Substitutions in a nanobody against a Saccharopolyspora peptidase inhibitor

The target is a family I36 peptidase inhibitor from Saccharopolyspora, or possibly one domain of it.

Target sequence: MQQATKRWTGRGVALAVAAGAALTMGTIGTAQAATPGVFKLCSKGSYDSYATFPERGGFATFVVRSGTCQDFNYGGNGPERVDIVNADSDGVIGSVTYDGRAGLNIATVDGPSFYPF

Starting nanobody, numbered sequentially along the chain: EVQLLESGGGEVQPGGSLRLSCAASGFTISDNYMSWYRQAPGKQREWVSVIKIDGKTNYAESVKGRFTISRDNAKNTLYLQMSSLRAEDTAVYYCARRQEGGGFPRRPSWGQGTLVTVKP

Computed backbone of the complex, before any changes:
């Protein structure tokens, strides 16, 4: 089921979930393979990062230390805003749409900035 | 009860140095992200520096090379050594504590602040 395809299509690619067991996945070009129900955060910059889920009462992930990745099996049944935060400064870097039916993979980098993958 | 008490602020000439201290009680500083923030009059509070649980440090670009964060775990005290001070460093300086773990709500603990004035 997992697809390890890397594409640089810029931010904000909204993906319709096609990650079922069936081979009926959508043909819309995806930047990266994501796992339904999973928010993956990789800290690839010189700082630690975390994410907050404002529509879940402001729930925050634990910190993903620089040089590591973490999968967060948070489910979800539709799109919601997720804020990407620089854990060193508590500064919000930006926001993404996470649809738990599709999943989402995010990498933070120096800037600070981030990109979907 | 968590308490953070900043000290060491004062007036200084441009190019001068100061060392700020933050005495912590009610928690162990080495189990936390410990940070300095500052707030100039009429401005938003801005991050200055962090020392992480593993001892790694990071700095805002505006202070990099001039400020050094450190801690003394035996005294449960956080420090900020400031050098090459400039007028734009004038602010109330706050120390802050943040835990690594997730959940809600995230609530940093703050001290009362100590004023640093760099004469123009």
């Amino acid at each position: 089921m997992q697809q390890a395809t890397k594409r640089w299509t810029g931010r904000g690619v909204a993906l319709a979930v096609a990650a079922g067991a069936a081979l009926t996945m959508g043909t819309i070009g995806t930047a990266q393979a994501a796992t339904p129900g999973v928010f993956k955060l990789c800290s690839k910059g010189s700082y630690d990062s975390y994410a907050t889920f404002p529509e879940r009462g402001g729930f925050a992930t634990f910190v993903v230390r620089s040089g590591t990745c973490q999968d967060f099996n948070y489910g979800g049944n539709g799109p919601e805003r997720v804020d990407i935060v620089n854990a060193d400064s508590d500064g919000v870097i930006g926001s993404v749409t996470y649809d738990g039916r599709a999943g989402l993979n995010i990498a933070t980098v120096d800037g600070p900035s981030f990109y979907p993958f | 009860e968590v308490q953070l008490l900043e000290s060491g602020g004062g007036e200084v000439q441009p190019g001068g140095s100061l060392r700020l201290s933050c005495a912590a009680s009610g928690f162990t500083i080495s189990d936390n992200y410990m940070s300095w923030y500052r707030q100039a009059p009429g401005k938003q509070r801005e991050w200055v520096s962090v020392i992480k649980i593993d001892g790694k440090t990071n700095y805002a670009e505006s202070v990099k090379g001039r400020f050094t964060i450190s801690r003394d775990n035996a005294k449960n005290t956080l420090y900020l050594q400031m050098s090459s001070l400039r007028a734009e460093d004038t602010a109330v300086y706050y120390c802050a504590r943040r835990q690594e773990g997730g959940g809600f709500p995230r609530r940093p603990s703050w001290g009362q602040g100590t004023l640093v004035t760099v004469k123009p």

All structures and effects here are computational: a model's assessment of the predicted interface, rather than an experiment, decides each outcome.

Problem: The first parent sequence is the starting nanobody. What does R106H, in its CDR3, do?

Solution: Predicted binding is about the same, so the parent sequence stays. Like arginine, histidine rests against target Y50 and A60. It exchanges a hydrogen bond to the target's T61 backbone for one to Y50, apparently an even trade.

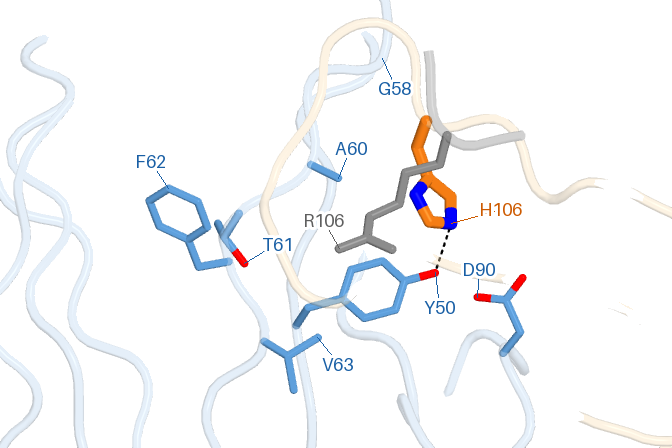
R106H beside target Y50, A60 and T61, with the old side chain in gray, the new one in orange and target residues in blue. Each close-up shows one of several predicted models, with close polar atoms joined by dashes; the discussion ignores those that don't recur across predictions.

Problem: What follows from G102S in CDR3?

Solution: The substitution is predicted to be neutral and is not kept. Glycine only grazes target A60, T61 and F62, whereas serine hydrogen bonds to the backbone of target D71. Lost contacts at binder E100, F104 and R106 may cancel that gain.

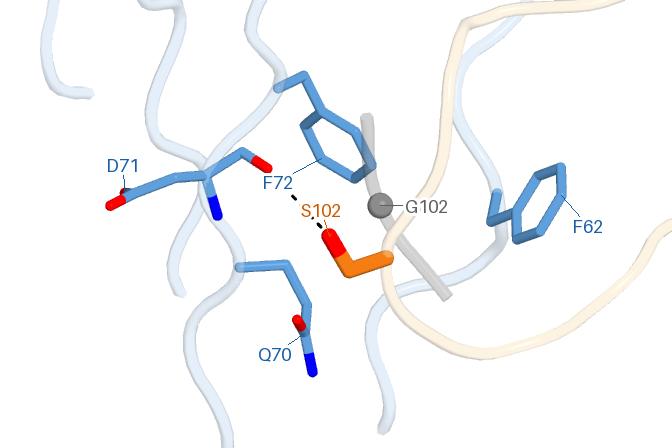
G102S near target F62 and D71, with the old binder laid onto the new pose.

Problem: How does the nanobody fare with Y33L in CDR1 and R106F in CDR3?

Solution: The pair is predicted to diminish binding and is dropped. Neither new side chain can make the old hydrogen bonds, from Y33 to target D48 and from R106 to the target's T61 backbone. The variant cannot be placed reliably, so its contacts offer no firm explanation.

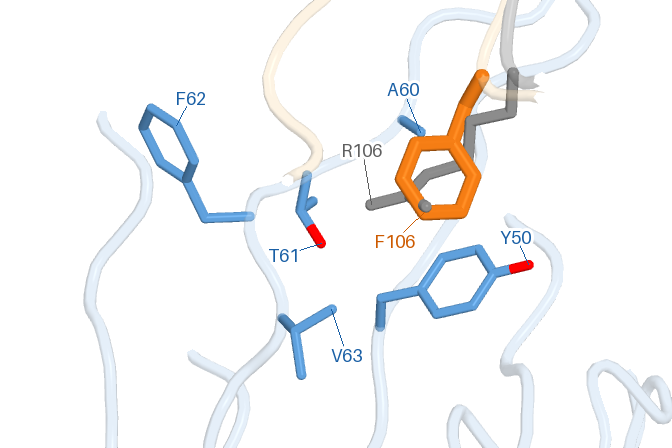
R106F with target Y50, A60 and T61.

Problem: F104A removes an aromatic ring from CDR3. What is the effect?

Solution: Expected binding hardly moves, and F104 stays. The ring lies against target F59, while alanine just brushes target F62. The nanobody shifts: W47 loses its hold on target D88, Y37 moves from target S89 to D90, and Y33 meets target V63. The new contacts may compensate for the old.

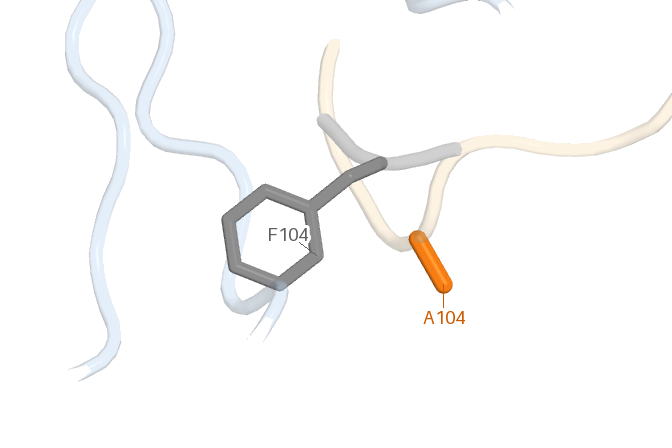
F104A, with the old binder laid onto the new pose.

Problem: What happens with V50E in CDR2?

Solution: This step is predicted to diminish binding greatly and is discarded. Valine sits against target D88, so glutamate would probably force two negative charges together. That remains an inference, since the variant has no dependable modelled position.

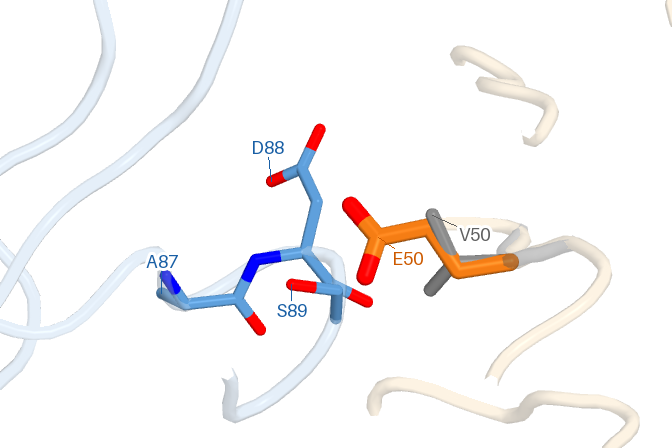
V50E laid onto the earlier design's pose, near target A87, D88 and S89.

Problem: How does R107P, which puts a proline into CDR3, compare with the parent sequence?

Solution: The two are level in predicted binding, so R107 remains. Neither residue touches the target consistently. Binder E100 loses a backbone hydrogen bond and R106 loses its packing, with no evident cost.

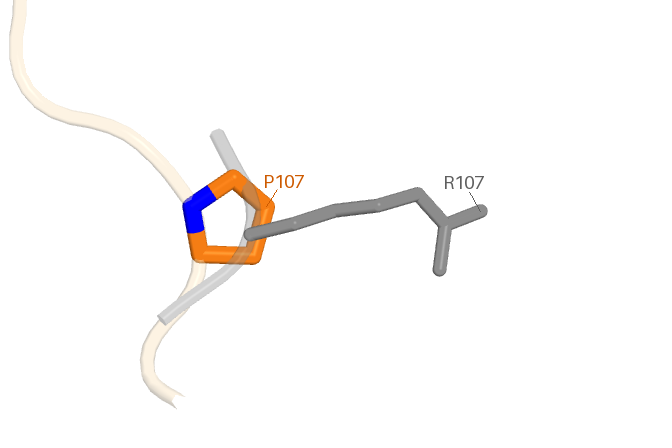
Close-up of R107P.

Problem: E100D shortens an acidic side chain in CDR3. What results?

Solution: Binding is predicted to hold steady, and the substitution is not adopted. Aspartate still leans on target V63 but lacks glutamate's backbone hydrogen bond to it and the salt bridge to target R65. Those two links appear dispensable here.

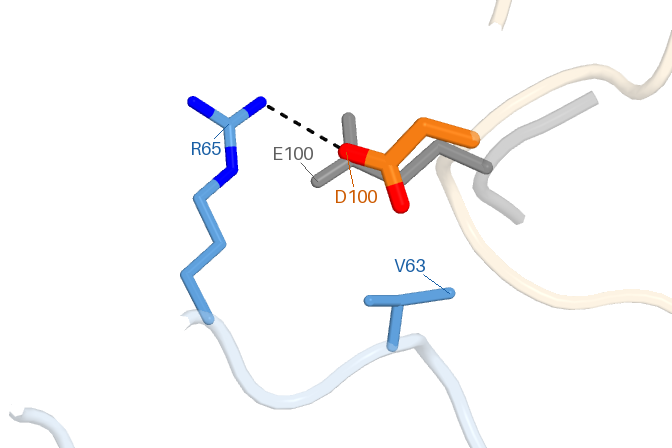
E100D with target V63 and R65.

Problem: K56R exchanges one basic residue for another in CDR2. What does it do?

Solution: It is predicted to boost binding and enters the parent sequence. Lysine has no stable partner, whereas arginine forms a salt bridge with target D48. Its longer reach and broad charged group probably allow this, outweighing the nearby positive charge of target R65 and lost contacts at binder E100 and R106.

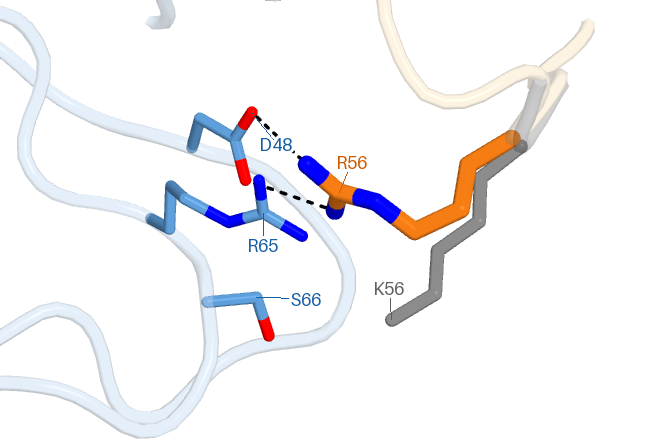
K56R with target D48, R65 and S66.

Problem: What comes of combining V50I and R56G in CDR2?

Solution: Together they are predicted to diminish binding sharply, and neither is kept. Isoleucine lies against target D88 as valine does, but glycine gives up the salt bridge to target D48. That loss is a plausible cause, although this step cannot separate it from the added bulk at position 50.

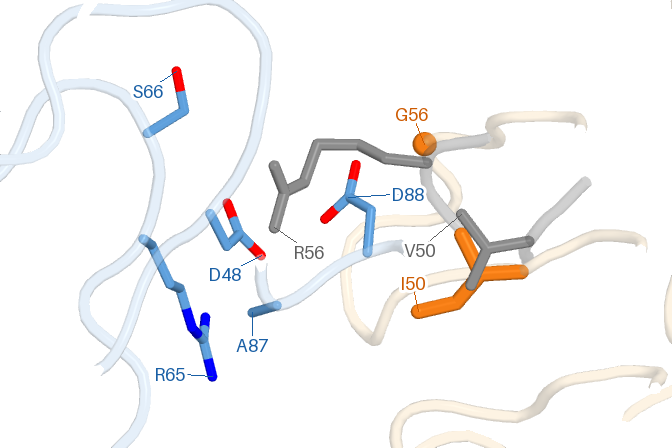
V50I and R56G with target D48, R65 and D88.

Problem: What is the effect of P108K, late in CDR3?

Solution: A boost in binding is predicted, and K108 is carried forward. Proline scarcely reaches target D90, while lysine forms a salt bridge with it, and binder N58 gains packing against target D88. A long, positive side chain seems well suited to this acidic stretch.

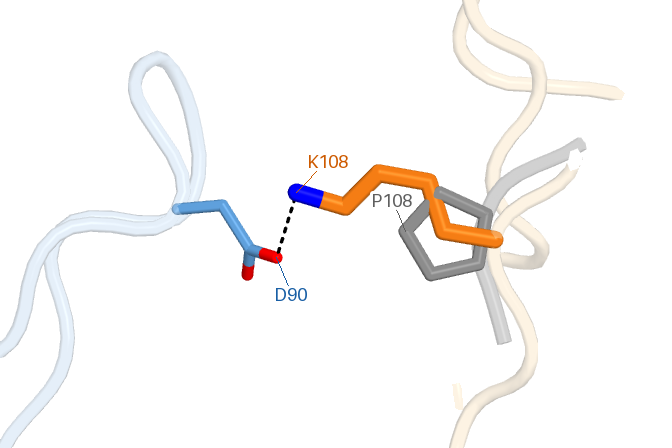
P108K with target D90.

Problem: How do D54Q in CDR2 and R106Y in CDR3 fare together?

Solution: They are expected to diminish binding, so the parent sequence stands. Neutral glutamine reduces the salt bridge between D54 and target R65 to a glancing contact. Tyrosine stays against target Y50 but loses arginine's contact with A60. Either change could contribute.

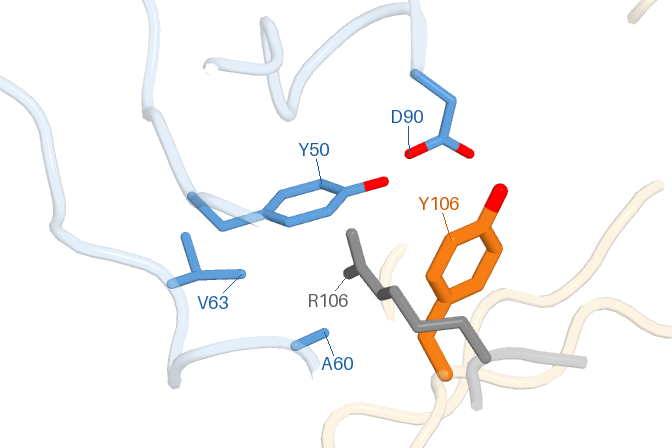
R106Y with target Y50 and A60.

Problem: Y33W in CDR1 and F104Y in CDR3 each swap one aromatic residue for another. What happens?

Solution: The pair is predicted to boost binding, and both join the parent sequence. Y33 hydrogen bonds to target D48 and touches V63; the larger tryptophan forgoes that bond but covers D48, V63 and A87. F104 by now only skims target F59 and A60, whereas tyrosine settles against T61 and F62.

Elsewhere, binder R56 gains packing against target R65 and N58 bonds to the target's S46 backbone, while K52 loses some packing. Broader surface contact may explain the gain, but neither substitution can take sole credit.

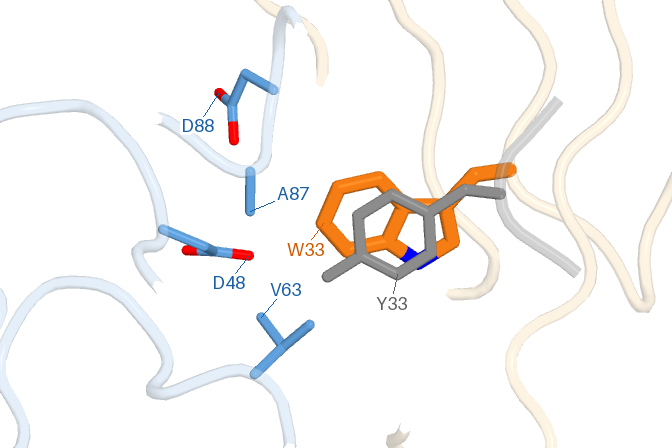
Y33W with target D48, V63 and A87.

Problem: What do N58K in CDR2 and P105V in CDR3 do?

Solution: Diminished binding is predicted, and both are set aside. Lysine keeps the bond to the target's S46 backbone and touches target D88, but loses asparagine's hydrogen bond to D88 without forming a salt bridge. Valine loses proline's contact with the ring of target Y50. The cost could come from either site.

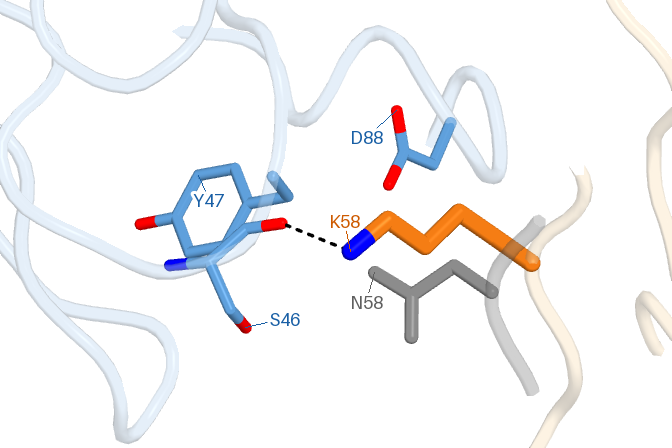
N58K with target S46, Y47 and D88.

Problem: What follows from D54S in CDR2 together with R98K in CDR3?

Solution: This step is predicted to diminish binding and is not retained. Lysine reproduces arginine's contacts, including the salt bridge to target D90 and the hydrogen bond to the A87 backbone. Serine loses the salt bridge to target R65, making position 54 the likelier cause.

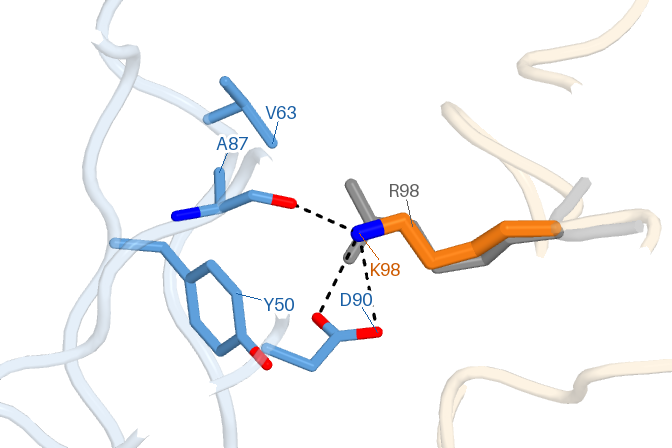
R98K with target A87 and D90.

Problem: What does D54N do on its own?

Solution: It is predicted to diminish binding, so D54 stays. Asparagine has nearly the shape of aspartate but no charge, and it makes only marginal contact with target R65. All three neutral replacements tried here lose the salt bridge, which suggests that the negative charge matters.

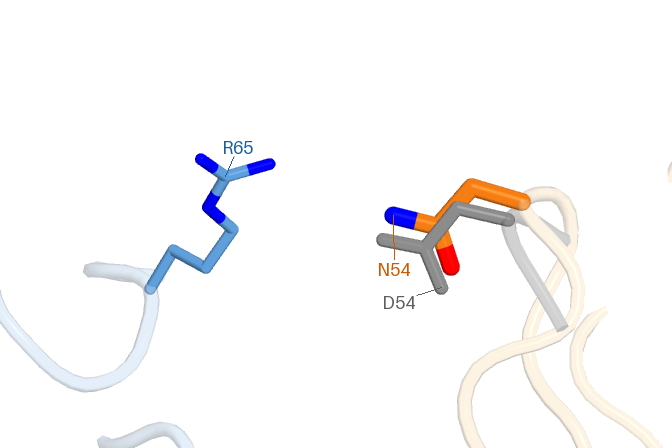
D54N with target R65.

Problem: How does the nanobody respond to K52N in CDR2?

Solution: Predicted binding is greatly diminished, and K52 is retained. Lysine forms salt bridges with both target D48 and D88, while asparagine offers only a hydrogen bond to D48. Contacts also rearrange around binder W33, I53 and R56. A short, neutral side chain apparently cannot replace a charge shared between two acids.

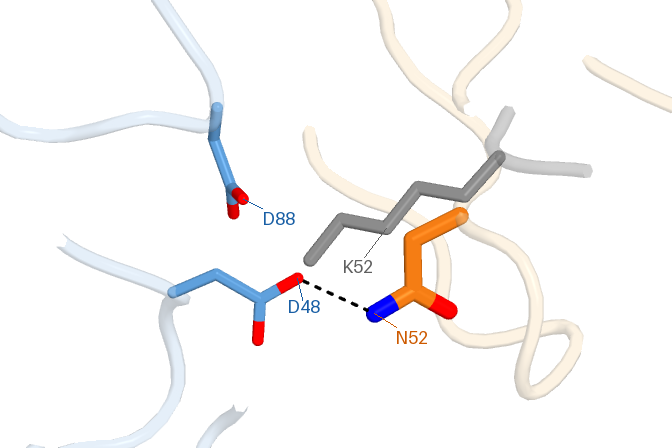
K52N with target D48 and D88.

Problem: Y104S puts a small polar residue into CDR3. What is the outcome?

Solution: Modelled binding is essentially unchanged, and the parent sequence keeps Y104. Serine gives up the ring's contacts with target T61 and F62 and only brushes A60. As with F104A, a ring seems optional here.

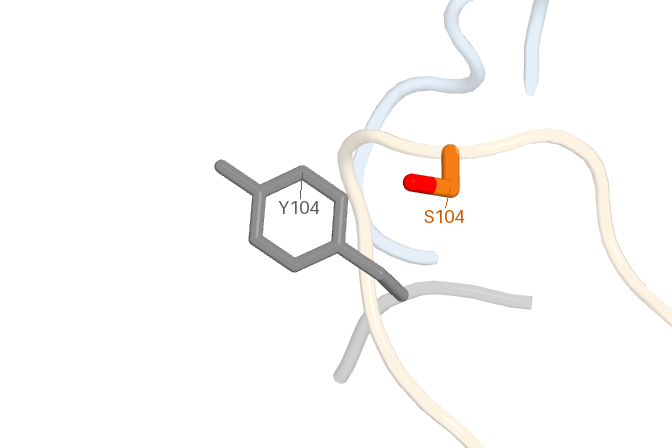
Y104S, with the old binder laid onto the new pose.

Problem: What is the effect of R56S in CDR2?

Solution: The substitution is predicted to diminish binding severely and is rejected. Serine loses both the salt bridge to target D48 and the packing against R65, and new contacts from binder Y104 and R106 do not make up for it. Losing arginine could therefore also account for the earlier result with V50I and R56G.

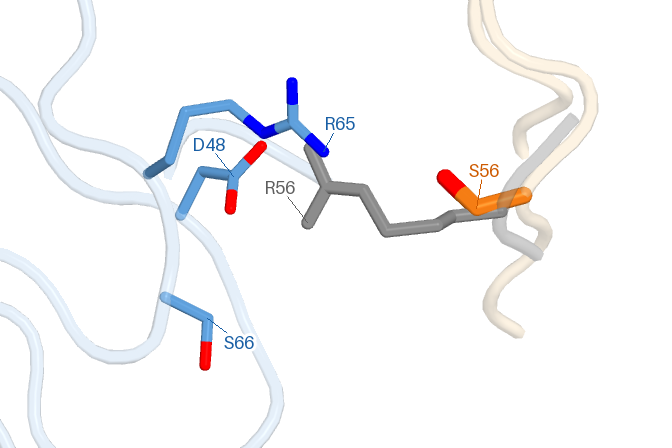
R56S with target D48, R65 and S66.

Problem: What happens when W33Y restores the CDR1 tyrosine alongside P105V in CDR3?

Solution: The combination is expected to diminish binding greatly, and neither substitution is kept. Tyrosine regains the hydrogen bond to target D48 but loses tryptophan's broad packing, and valine again leaves target Y50. Binder R56 no longer rests on target R65, and N58 loses its bond to target S46. This fits a useful role for W33, though neither position is ever changed alone.

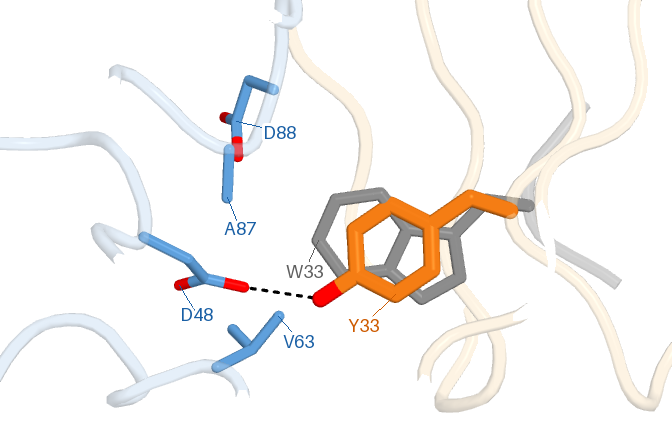
W33Y with target D48, V63 and A87.

The best design carries Y33W, K56R, F104Y and P108K. It is predicted to bind far better than the starting nanobody, and its interface is modelled with confidence.

Final sequence: EVQLLESGGGEVQPGGSLRLSCAASGFTISDNWMSWYRQAPGKQREWVSVIKIDGRTNYAESVKGRFTISRDNAKNTLYLQMSSLRAEDTAVYYCARRQEGGGYPRRKSWGQGTLVTVKP

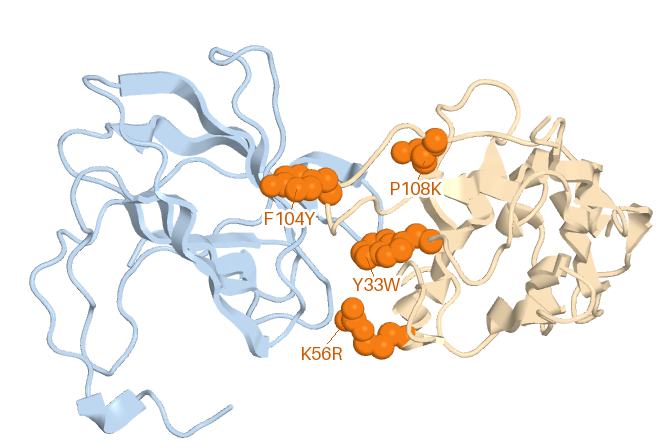
The whole final complex, with the target in pale blue, the binder in pale orange and side chains that differ from the start as orange spheres.

Against this target, the predictions chiefly favor matching charges. The target's D48, D88 and D90 call for long, basic side chains on the binder: lysine at 52 between D48 and D88, arginine at 56 beside D48, and lysine at 108 joining R98 at D90. Target R65 is best met by aspartate at binder position 54.

Around these salt bridges, the favored design has tryptophan at 33 across target D48, V63 and A87, and proline at 105 against target Y50. Asparagine at 58 hydrogen bonds to target S46 and D88. Support for these three comes only from paired substitutions. Binder V50 provides a small, uncharged surface against target D88, while framework Y37 and W47, never varied, bond to the target backbone at S89 and D88.

The predictions argue against an acid at binder position 50 and against removing the charge at 52, 54 or 56. Binder positions 100, 102, 104, 106 and 107 tolerate the single substitutions tried, but none of those alone is predicted to boost binding.